A minibinder against tRNA-dihydrouridine(20/20a) synthase

One leucine, on a beta strand of tRNA-dihydrouridine(20/20a) synthase, lay at the centre of the site occupied by the tail of a 65-residue minibinder. Structures and outcomes here were computed, not measured, with every effect resting on how a structure prediction model rated the interface.

The target sequence, possibly a single domain of the enzyme: MMDWTDRHCRVFHRAITREALLYTEMVTAPAIVHGDRDRLLGFDPVEHPVALQLGGADPTQLARATKIAAEYGYDEINLNCGCPSDRVQSGAFGAVLMETPDLVADCVAAMMSASPVEVTVKCRIGVDDQVPAEILPRFLETVSAGGVRRFSIHARKAWLQGLSPKENRDIPPLDYPLVFEMKKAFPELHISINGGITTLDQAEEMLAGGLDGVMIGRAAYQTPFDALSEVDERLFGAGPGPTAAEVIERMRPYIAAHLEAGGRLHQITRHMLGLFAGKPGARGWRRVLSEGASKDGAGLQLLDQALEQVDEARFQTV

The starting binder: MSDDDSIRLERVTRTSSGTTRYTASATVNGERWRIIFRQKGRELSVYTHPEERRSSFKKPRILII

This is the structural model for those sequences.
């Protein structure tokens, strides 16, 4: 899957919700140690609170990557133990780490020793032939003994062979009851649930059931306004969320600065296509941005043209 | 040494690869620490961190990935 939650996407999400914790896409420890750190780790201060998600399986490399990343001011560092994709040639990290909880404990201990901020883990309920009711409690116990106190649990198994990353998000069955059982077994841990959650009503149900948090993925990208606009009010007791028009107005100065710095409009607006999903004018909004944002000289005028599609549709009653 | 300083070995874990992890807790100047010794052959690594770490932001209820 192409990059979803890059810095531009996170700025867009931050224009909708002040309170949610935003996660980066997974960045590998070798890439941070050996690669272009500013490209991989840079983010806008408006993104706070923001967490960096690391991929890796070597305690020493993860500690080095964590120390480098800490200079960028992330609020949290997260280890990915749930991705079934082999984005690095080895396939030695991500969901496969569910098979080696002692290695994960070593990794997080090394990261915590190097980090000024909290270290957390995102995992699945198991991989391949593992029995989730047996492996997940052992994983949580072993990894939390290394010092980690917060876990986000994707409530599906991952199949390391035979399923694509997309299929691994859809096909393995969800086991929400098991995640609730983990909260009862480990009441001292902060446990968030992930997988198949598309509405704030579902998120509220999970929290009312006793879980500490809810992690939202695809719905926040595909239908960002519906997924996120009421988060601050409903879940944090803050004031009313923005209108979609207010979200656009918050994005204008960010877009203007990006263009002035030599950036392209498409790099930002590609993340905004779902802003009006399910609303009158949504198709026109997407079409205007998709067709025009990559052209030379595309700027804020295109955003105005796309918004006209929404305004015109709202005033056309049958 | 401080009267309230202490160290306690809490767990020993050995893997099939020959790695041994020693998990200890300590009190140093009234603060609680986690200490992990990782021994693999002749290599020894030591990791330390506070057992509790306060954050300047609220514990998250909604996480976006």
């Amino acid at each position: 899957m192409m990059d979803w939650t890059d810095r531009h996407c996170r700025v867009f999400h931050r224009a909708i919700t002040r309170e949610a914790l935003l996660y980066t896409e997974m960045v590998t420890a070798p890439a941070i140690v050996h690669g272009d750190r500013d490209r991989l780790l840079g983010f806008d201060p408006v993104e706070h609170p923001v967490a960096l998600q690391l991929g890796g399986a070597d305690p020493t490399q993860l500690a080095r990557a964590t120390k480098i990343a800490a200079e960028y001011g992330y609020d949290e560092i997260n280890l990915n133990c749930g991705c079934p994709s082999d984005r690095v040639q080895s396939g030695a990290f991500g969901a496969v780490l569910m098979e080696t909880p002692d290695l994960v404990a070593d990794c997080v201990a090394a990261m915590m020793s190097a980090s000024p901020v909290e270290v957390t883990v995102k995992c699945r309920i198991g991989v391949d032939d593992q029995v989730p009711a047996e492996i997940l409690p052992r994983f949580l116990e072993t990894v939390s003994a290394g010092g980690v106190r917060r876990f986000s649990i994707h409530a599906r198994k991952a199949w390391l062979q035979g399923l694509s990353p997309k299929e691994n998000r859809d096909i393995p069955p969800l086991d929400y009851p098991l995640v609730f059982e983990m909260k009862k077994a480990f009441p001292e841990l902060h446990i968030s649930i992930n997988g198949g959650i598309t509405t704030l009503d579902q998120a509220e149900e999970m929290l009312a059931g006793g879980l500490d948090g809810v992690m939202i993925g695809r719905a926040a990208y595909q239908t960002p306004f519906d997924a996120l606009s009421e988060v601050d009010e409903r879940l944090f007791g803050a004031g009313p969320g923005p209108t979609a028009a207010e979200v656009i107005e918050r994005m204008r100065p960010y877009i203007a600065a990006h263009l002035e710095a030599g950036g392209r409009l498409h790099q930002i607006t590609r993340h905004m296509l779902g802003l009006f999903a399910g609303k009158p004018g949504a198709r026109g909004w997407r079409r205007v941005l998709s067709e025009g944002a990559s052209k030379d000289g595309a700027g804020l005028q295109l955003l105005d043209q796309a918004l006209e599609q929404v305004d015109e549709a709202r005033f056309q009653t049958v | 040494m401080s009267d309230d300083d202490s160290i306690r070995l809490e767990r020993v874990t050995r893997t099939s690869s020959g790695t041994t992890r020693y998990t200890a807790s300590a009190t140093v100047n009234g603060e609680r620490w986690r200490i992990i010794f990782r021994q693999k052959g002749r290599e020894l690594s030591v990791y330390t961190h506070p057992e509790e770490r306060r954050s300047s932001f609220k514990k998250p209820r909604i996480l976006i990935i």

That leucine was the target's L21. The binder's tail, I62 to I65, ran between target strands, pairing its backbone with L21 and Y23 on one side and V214 and I216 on the other. The binder's main sheet rested on a separate, helical surface bearing the target's D102, D106 and A109. Each round mutated the baseline, the best design up to that point, and was compared with it.

Round 1 tried T13->V + P60->K, and predicted binding was about unchanged. Binder T13 had only grazed target D102, while P60 had lain against target L21 and R150 and made a backbone hydrogen bond to H190. Lysine brought a positive charge to a position near that arginine, but the variant could not be placed with confidence, so its contacts were unknown.

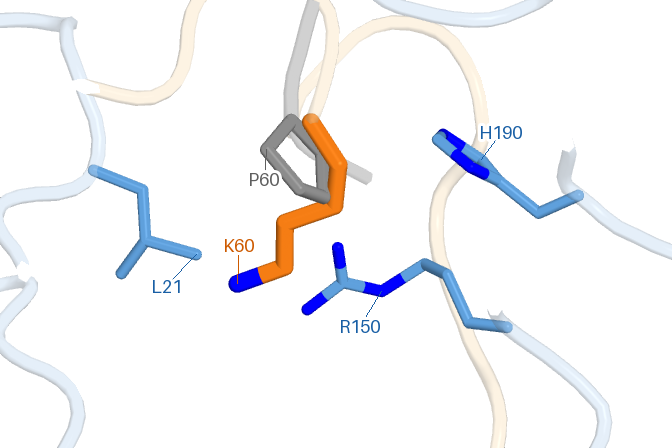
P60->K near target L21, R150 and H190, with the old side chain in gray, the new one in orange and target residues in blue. In every panel, a dashed line is a polar contact in that particular model; the discussion ignores those that don't recur across predictions.

In round 2, T13->A + H49->Y scored level with the baseline. Alanine made no lasting contact. Tyrosine kept the histidine's packing on target M112 and its hydrogen bond to the G146 backbone, and also reached S113, while binder R11 settled against target A145. One polar ring apparently stood in for the other.

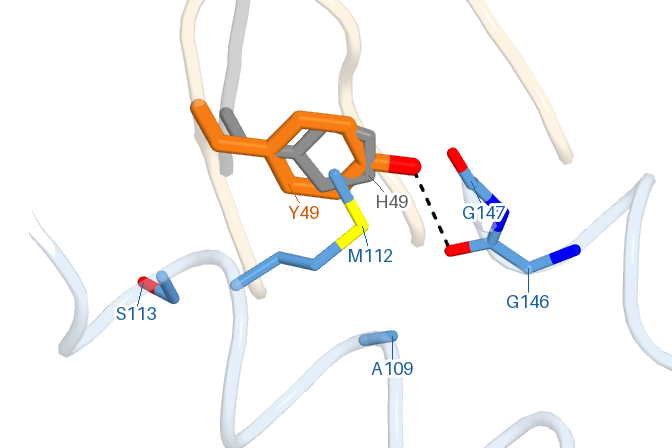
H49->Y beside target M112, S113 and G146.

Round 3, R34->K + I62->N, also left the ranking much as it was. The lysine rested on target G146, which the arginine had only brushed. Asparagine gave up the isoleucine's nonpolar contacts with target A20, V231, L235 and F236, and its backbone paired with V214 instead of L21. The pose shifted, with binder P60 losing its contacts and L63 taking over the pairing with target L21. This rearrangement may have offset the lost packing.

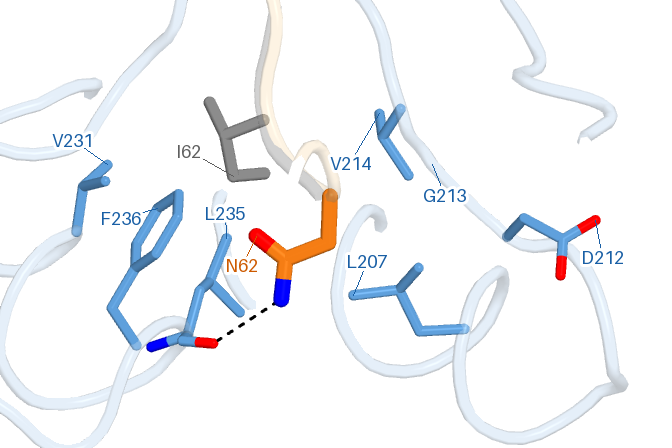
I62->N among target V214, V231, L235 and F236.

R53->F + I62->W, in round 4, was expected neither to help nor to hurt. Binder R53 had hydrogen-bonded to the target's S115 backbone and leaned on V117. Phenylalanine could not donate that bond, and tryptophan was far bulkier than the isoleucine it replaced. With no reliable pose, it was unclear how either ring was accommodated.

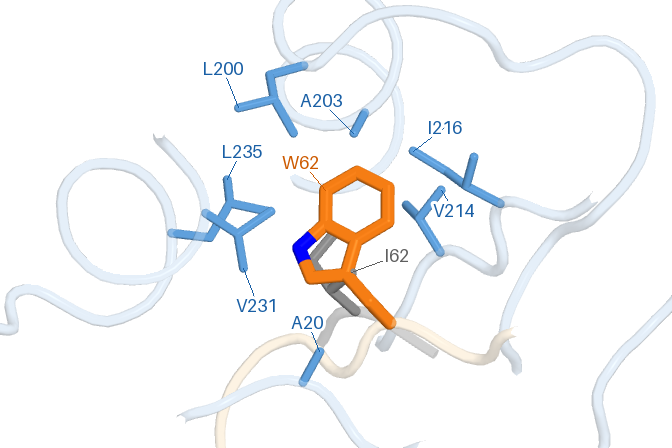
I62->W near target A20, V231 and L235.

Round 5 introduced T48->P + R61->K and was predicted to impair binding. Binder T48 had made a backbone hydrogen bond to target S113, and R61 had paired with target V214 while its side chain bonded to the L235 backbone. Proline lacks an amide hydrogen and fits poorly in strands, and lysine offers fewer hydrogen bonds than arginine. Either could have been responsible, as the variant's pose was uncertain.

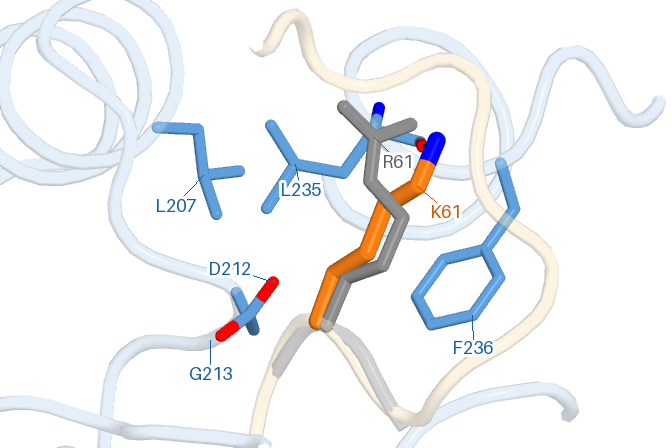
R61->K near target L207, G213 and L235.

Round 6 paired I36->D + R53->M, which ranked about even with the baseline. Aspartate put a charge where binder I36 had touched target A109, and methionine removed the arginine's means of bonding to the target's S115 backbone. No dependable pose emerged, but this second tolerated replacement suggested that the starting design relied little on R53.

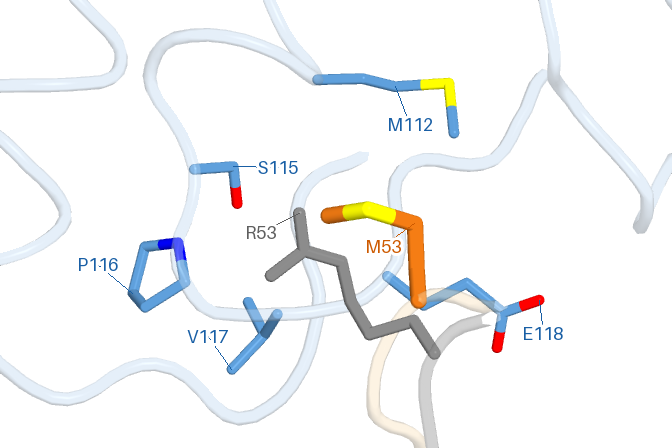
R53->M beside target M112, S115 and V117.

The mutations of round 7, R11->L + E51->D + R53->K + L63->V, scored below the baseline. Binder R11 and E51 had hardly met the target, and R53 had already been replaced without evident cost. L63, however, had nestled against target L21, Y23 and M215, which a shorter valine might fill less well. That made it the likeliest cause, though the variant had no trustworthy pose to check.

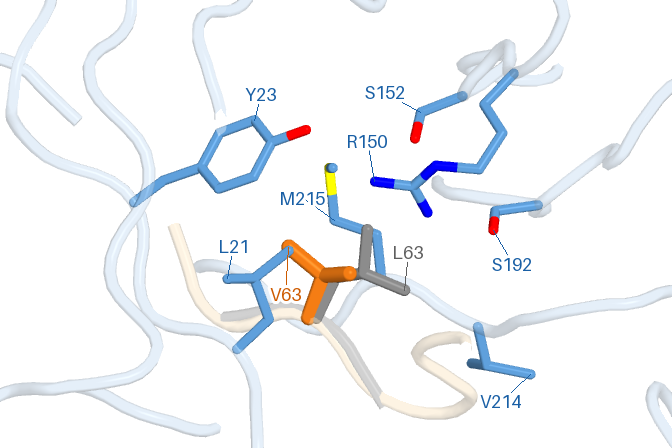
L63->V among target L21, Y23 and M215.

Round 8 made F57->L + K59->Q + L63->E + I64->D, a set predicted to diminish binding. Binder F57 had covered target L21, P49 and D75, K59 had rested on H190, and I64 had fitted among A20, L22, A220 and L228. The new pose was unresolved. Carboxylates at 63 and 64 would be costly to bury in such nonpolar surroundings, a plausible explanation that could not be separated from the other changes.

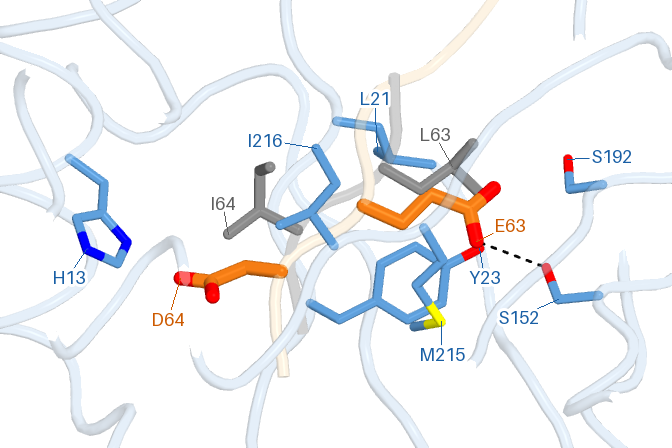
L63->E + I64->D near target L21, Y23, M215 and I216.

In round 9, T15->M + L63->F ranked worse. Binder T15 had lain against target D102, and methionine removed its hydroxyl. Phenylalanine kept position 63 nonpolar but set a broad, rigid ring where leucine had met target L21, Y23 and M215. The model found no convincing placement, so a need for the right shape at 63 remained an inference.

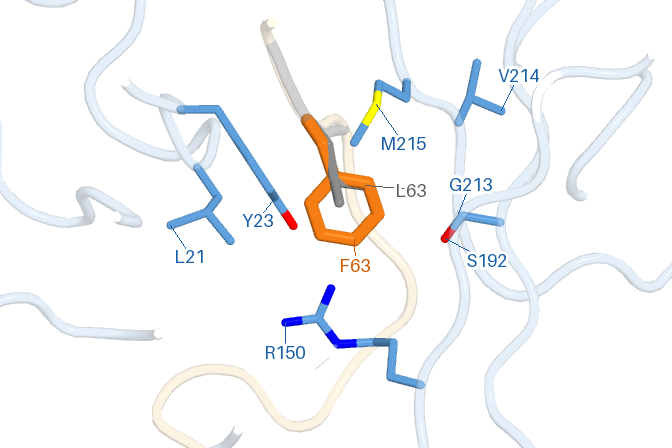
L63->F among target L21, Y23 and M215.

Round 10 brought R21->I + K58->R, and was predicted to improve binding greatly. Binder R21 had formed salt bridges with target D102 and D106, whereas isoleucine lay on A145. Nearby, binder R11 gained a hydrogen bond to target S144 and packing on A145, and T13 met E141. Binder I36 left target A109, H49 lost its bond to G146, and F57 left D75. Position 58, formerly just touching target E19 and F236, made no persistent contact. Closer seating on the helix carrying A145 may have contributed, but the contacts did not show which mutation mattered. This design became the baseline.

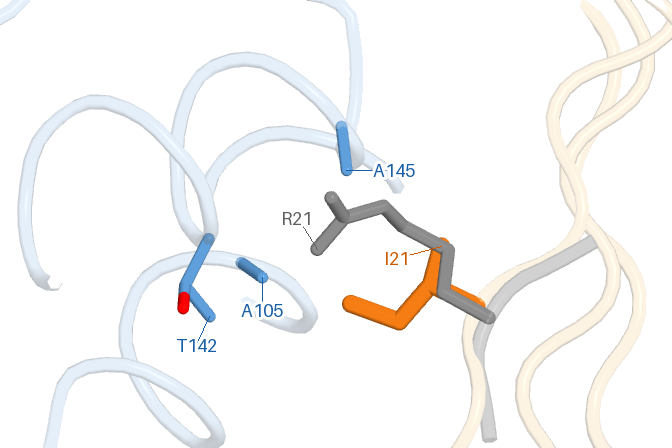
R21->I near target A105, T142 and A145, with the old binder laid onto the new pose.

Round 11, I36->F + R38->Y, scored far below that baseline. Binder I36 had by then been resting on target G146, and R38 had supplied a salt bridge to D106. Tyrosine could not replace that charge pairing, and two rings may have crowded the sheet against the helices, although the variant's own placement was too uncertain to tell.

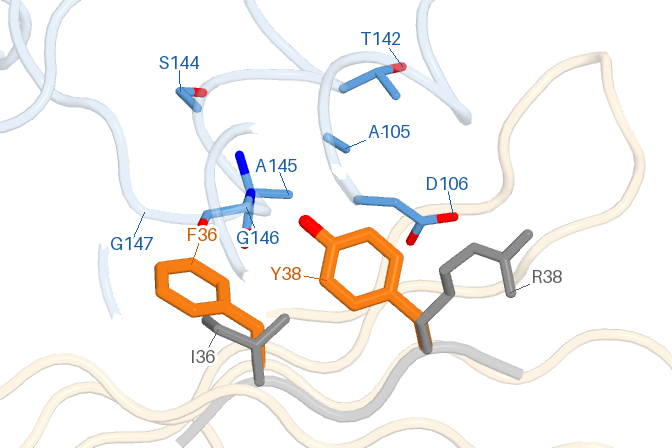
I36->F + R38->Y near target D106, A145 and G146, with the variant laid onto the earlier design's pose.

R11->H + F57->L + L63->A + I64->V made up round 12 and was expected to hurt severely. Every side chain became shorter. Binder R11 had bonded to target E141 and S144, F57 had covered L21 and P49, L63 had met L21, Y23, G213 and M215, and I64 had met L22, A220 and L228. No pose could be trusted, but the mutations probably weakened both the polar contacts and the tail's packing.

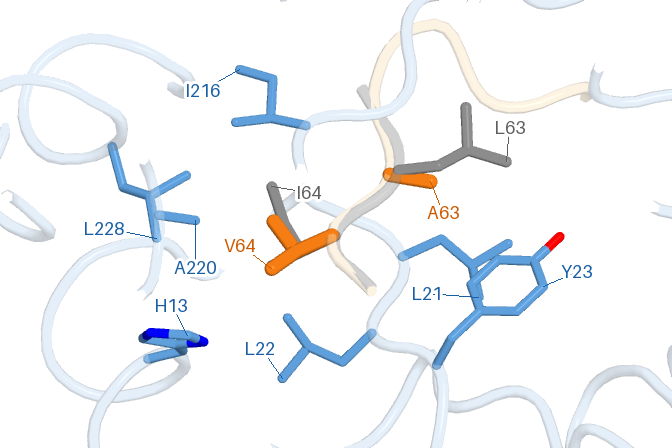
L63->A + I64->V among target L21, L22, Y23 and L228.

Round 13 tested Y47->R + R61->L, which ranked much worse. The ring of binder Y47 had covered target A109 and A110, a small nonpolar patch offering arginine no charge partner. Leucine at 61 could not reproduce the side-chain bond to the target's L235 backbone. Both ideas were conjectural, since the variant lacked a settled pose.

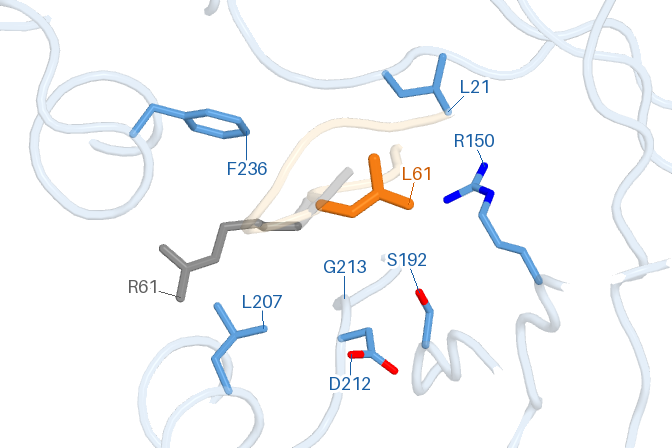
R61->L near target L207, G213 and F236.

In round 14, T19->S + T23->Q was predicted to boost binding. Serine preserved the threonine's hydrogen bond to target D102. Binder T23 had bonded to the target's A145 backbone, and the longer glutamine reached the backbones of both S144 and A145 while packing on A145. Binder Y47 also gained contact with target D106. An amide suits the free carbonyls at a helix end, making glutamine the likelier contributor, though it was not tested alone. Both mutations were carried forward.

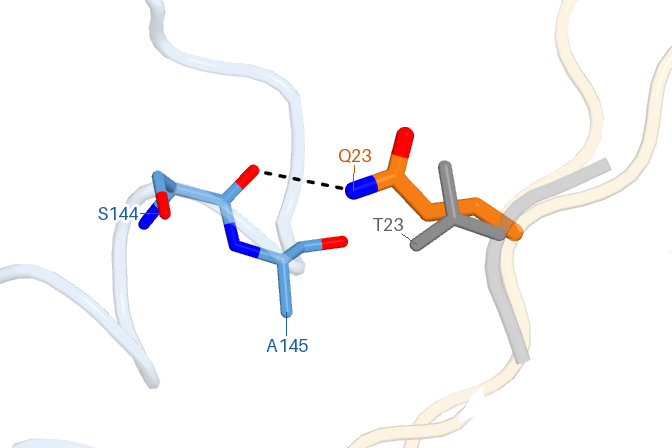
T23->Q beside target S144 and A145.

Round 15 combined T13->V + S19->I + I21->R + H49->F and scored above the baseline. Valine kept the packing on target E141 and A145, and phenylalanine kept that on M112. Isoleucine at 19 traded a hydrogen bond to target D102 for packing against it, and binder Y47 lost its contact with D106. The restored R21 formed salt bridges with target D102 and D106 while also lying on A105 and A145. It thus seemed to serve both helices, and isoleucine at 21 had evidently not been essential. All four mutations entered the baseline, with their shares of the gain unknown.

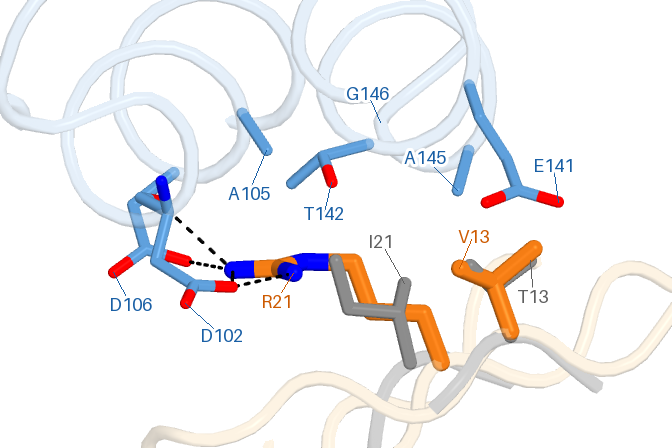
T13->V + I21->R near target D102, D106, E141 and A145.

Round 16, Q23->E + P60->R + I62->L + I65->V, was predicted to impair binding sharply. Glutamate, unable to donate hydrogen bonds to carbonyls, lost those to target S144 and A145. Arginine at 60 kept the proline's contacts but sat close to the like charge of target R150. Leucine at 62 exchanged target A20 for I216, and valine at 65 still met Y23, K122 and M215. The pose shifted: binder S55 bonded to target E118, but R11 lost its bonds to E141 and S144, and V13 left E141. The lost bonds and the repulsion seemed likelier causes than the two conservative tail changes.

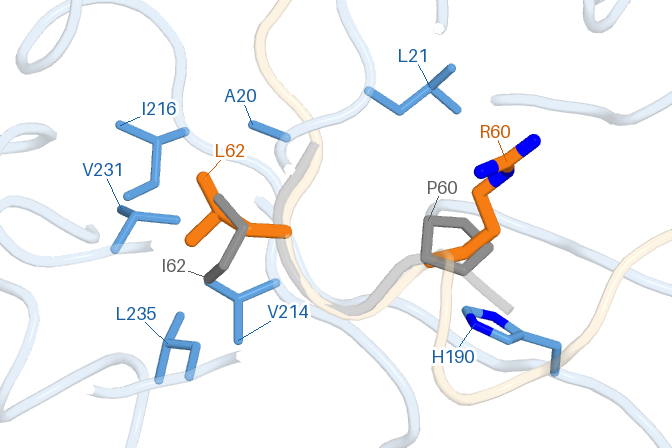
P60->R + I62->L near target A20, L21, H190 and V231.

The best design was that of round 15, which had a confidently modelled interface and ranked far better than the start. It carried T13->V + T19->I + T23->Q + H49->F + K58->R.

Its sequence: MSDDDSIRLERVVRTSSGITRYQASATVNGERWRIIFRQKGRELSVYTFPEERRSSFRKPRILII

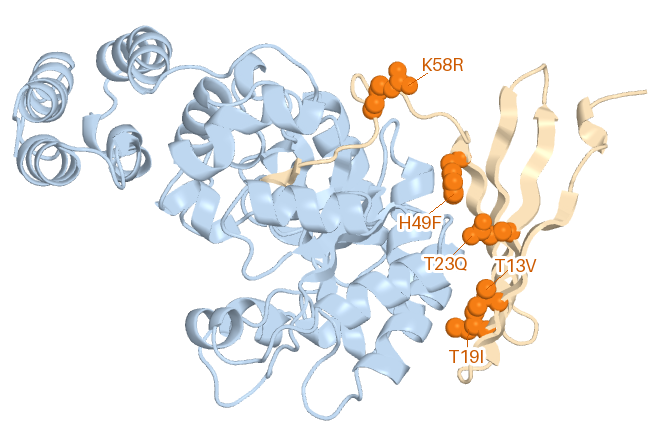
The final complex, with the target in pale blue, the binder in pale orange and side chains that differ from the start as orange spheres.

Although no mutation was tested alone, the predictions favored a nonpolar binder tail paired with the target strands at L21 to Y23 and V214 to I216. Leucine at 63 was the most consistent preference, since every round that made it smaller, larger or charged ranked worse. Isoleucine at 64, arginine at 61 and phenylalanine at 57 were likewise replaced only in losing rounds. Position 62 was more forgiving, at least in the starting design, as was 53.

On the helices, the predictions favored arginines at binder 21 and 38 facing target D102 and D106, though 21 also accepted isoleucine. They favored hydrogen-bond donors, R11 and Q23, at target E141, S144 and A145, and rings at 47 and 49 over A109, A110 and M112. The changes they argued against, each as part of a larger set, were acids in the tail or at 23, proline in the strand at 48, paired aromatics at 36 and 38, and arginine at 47 or beside the target's R150.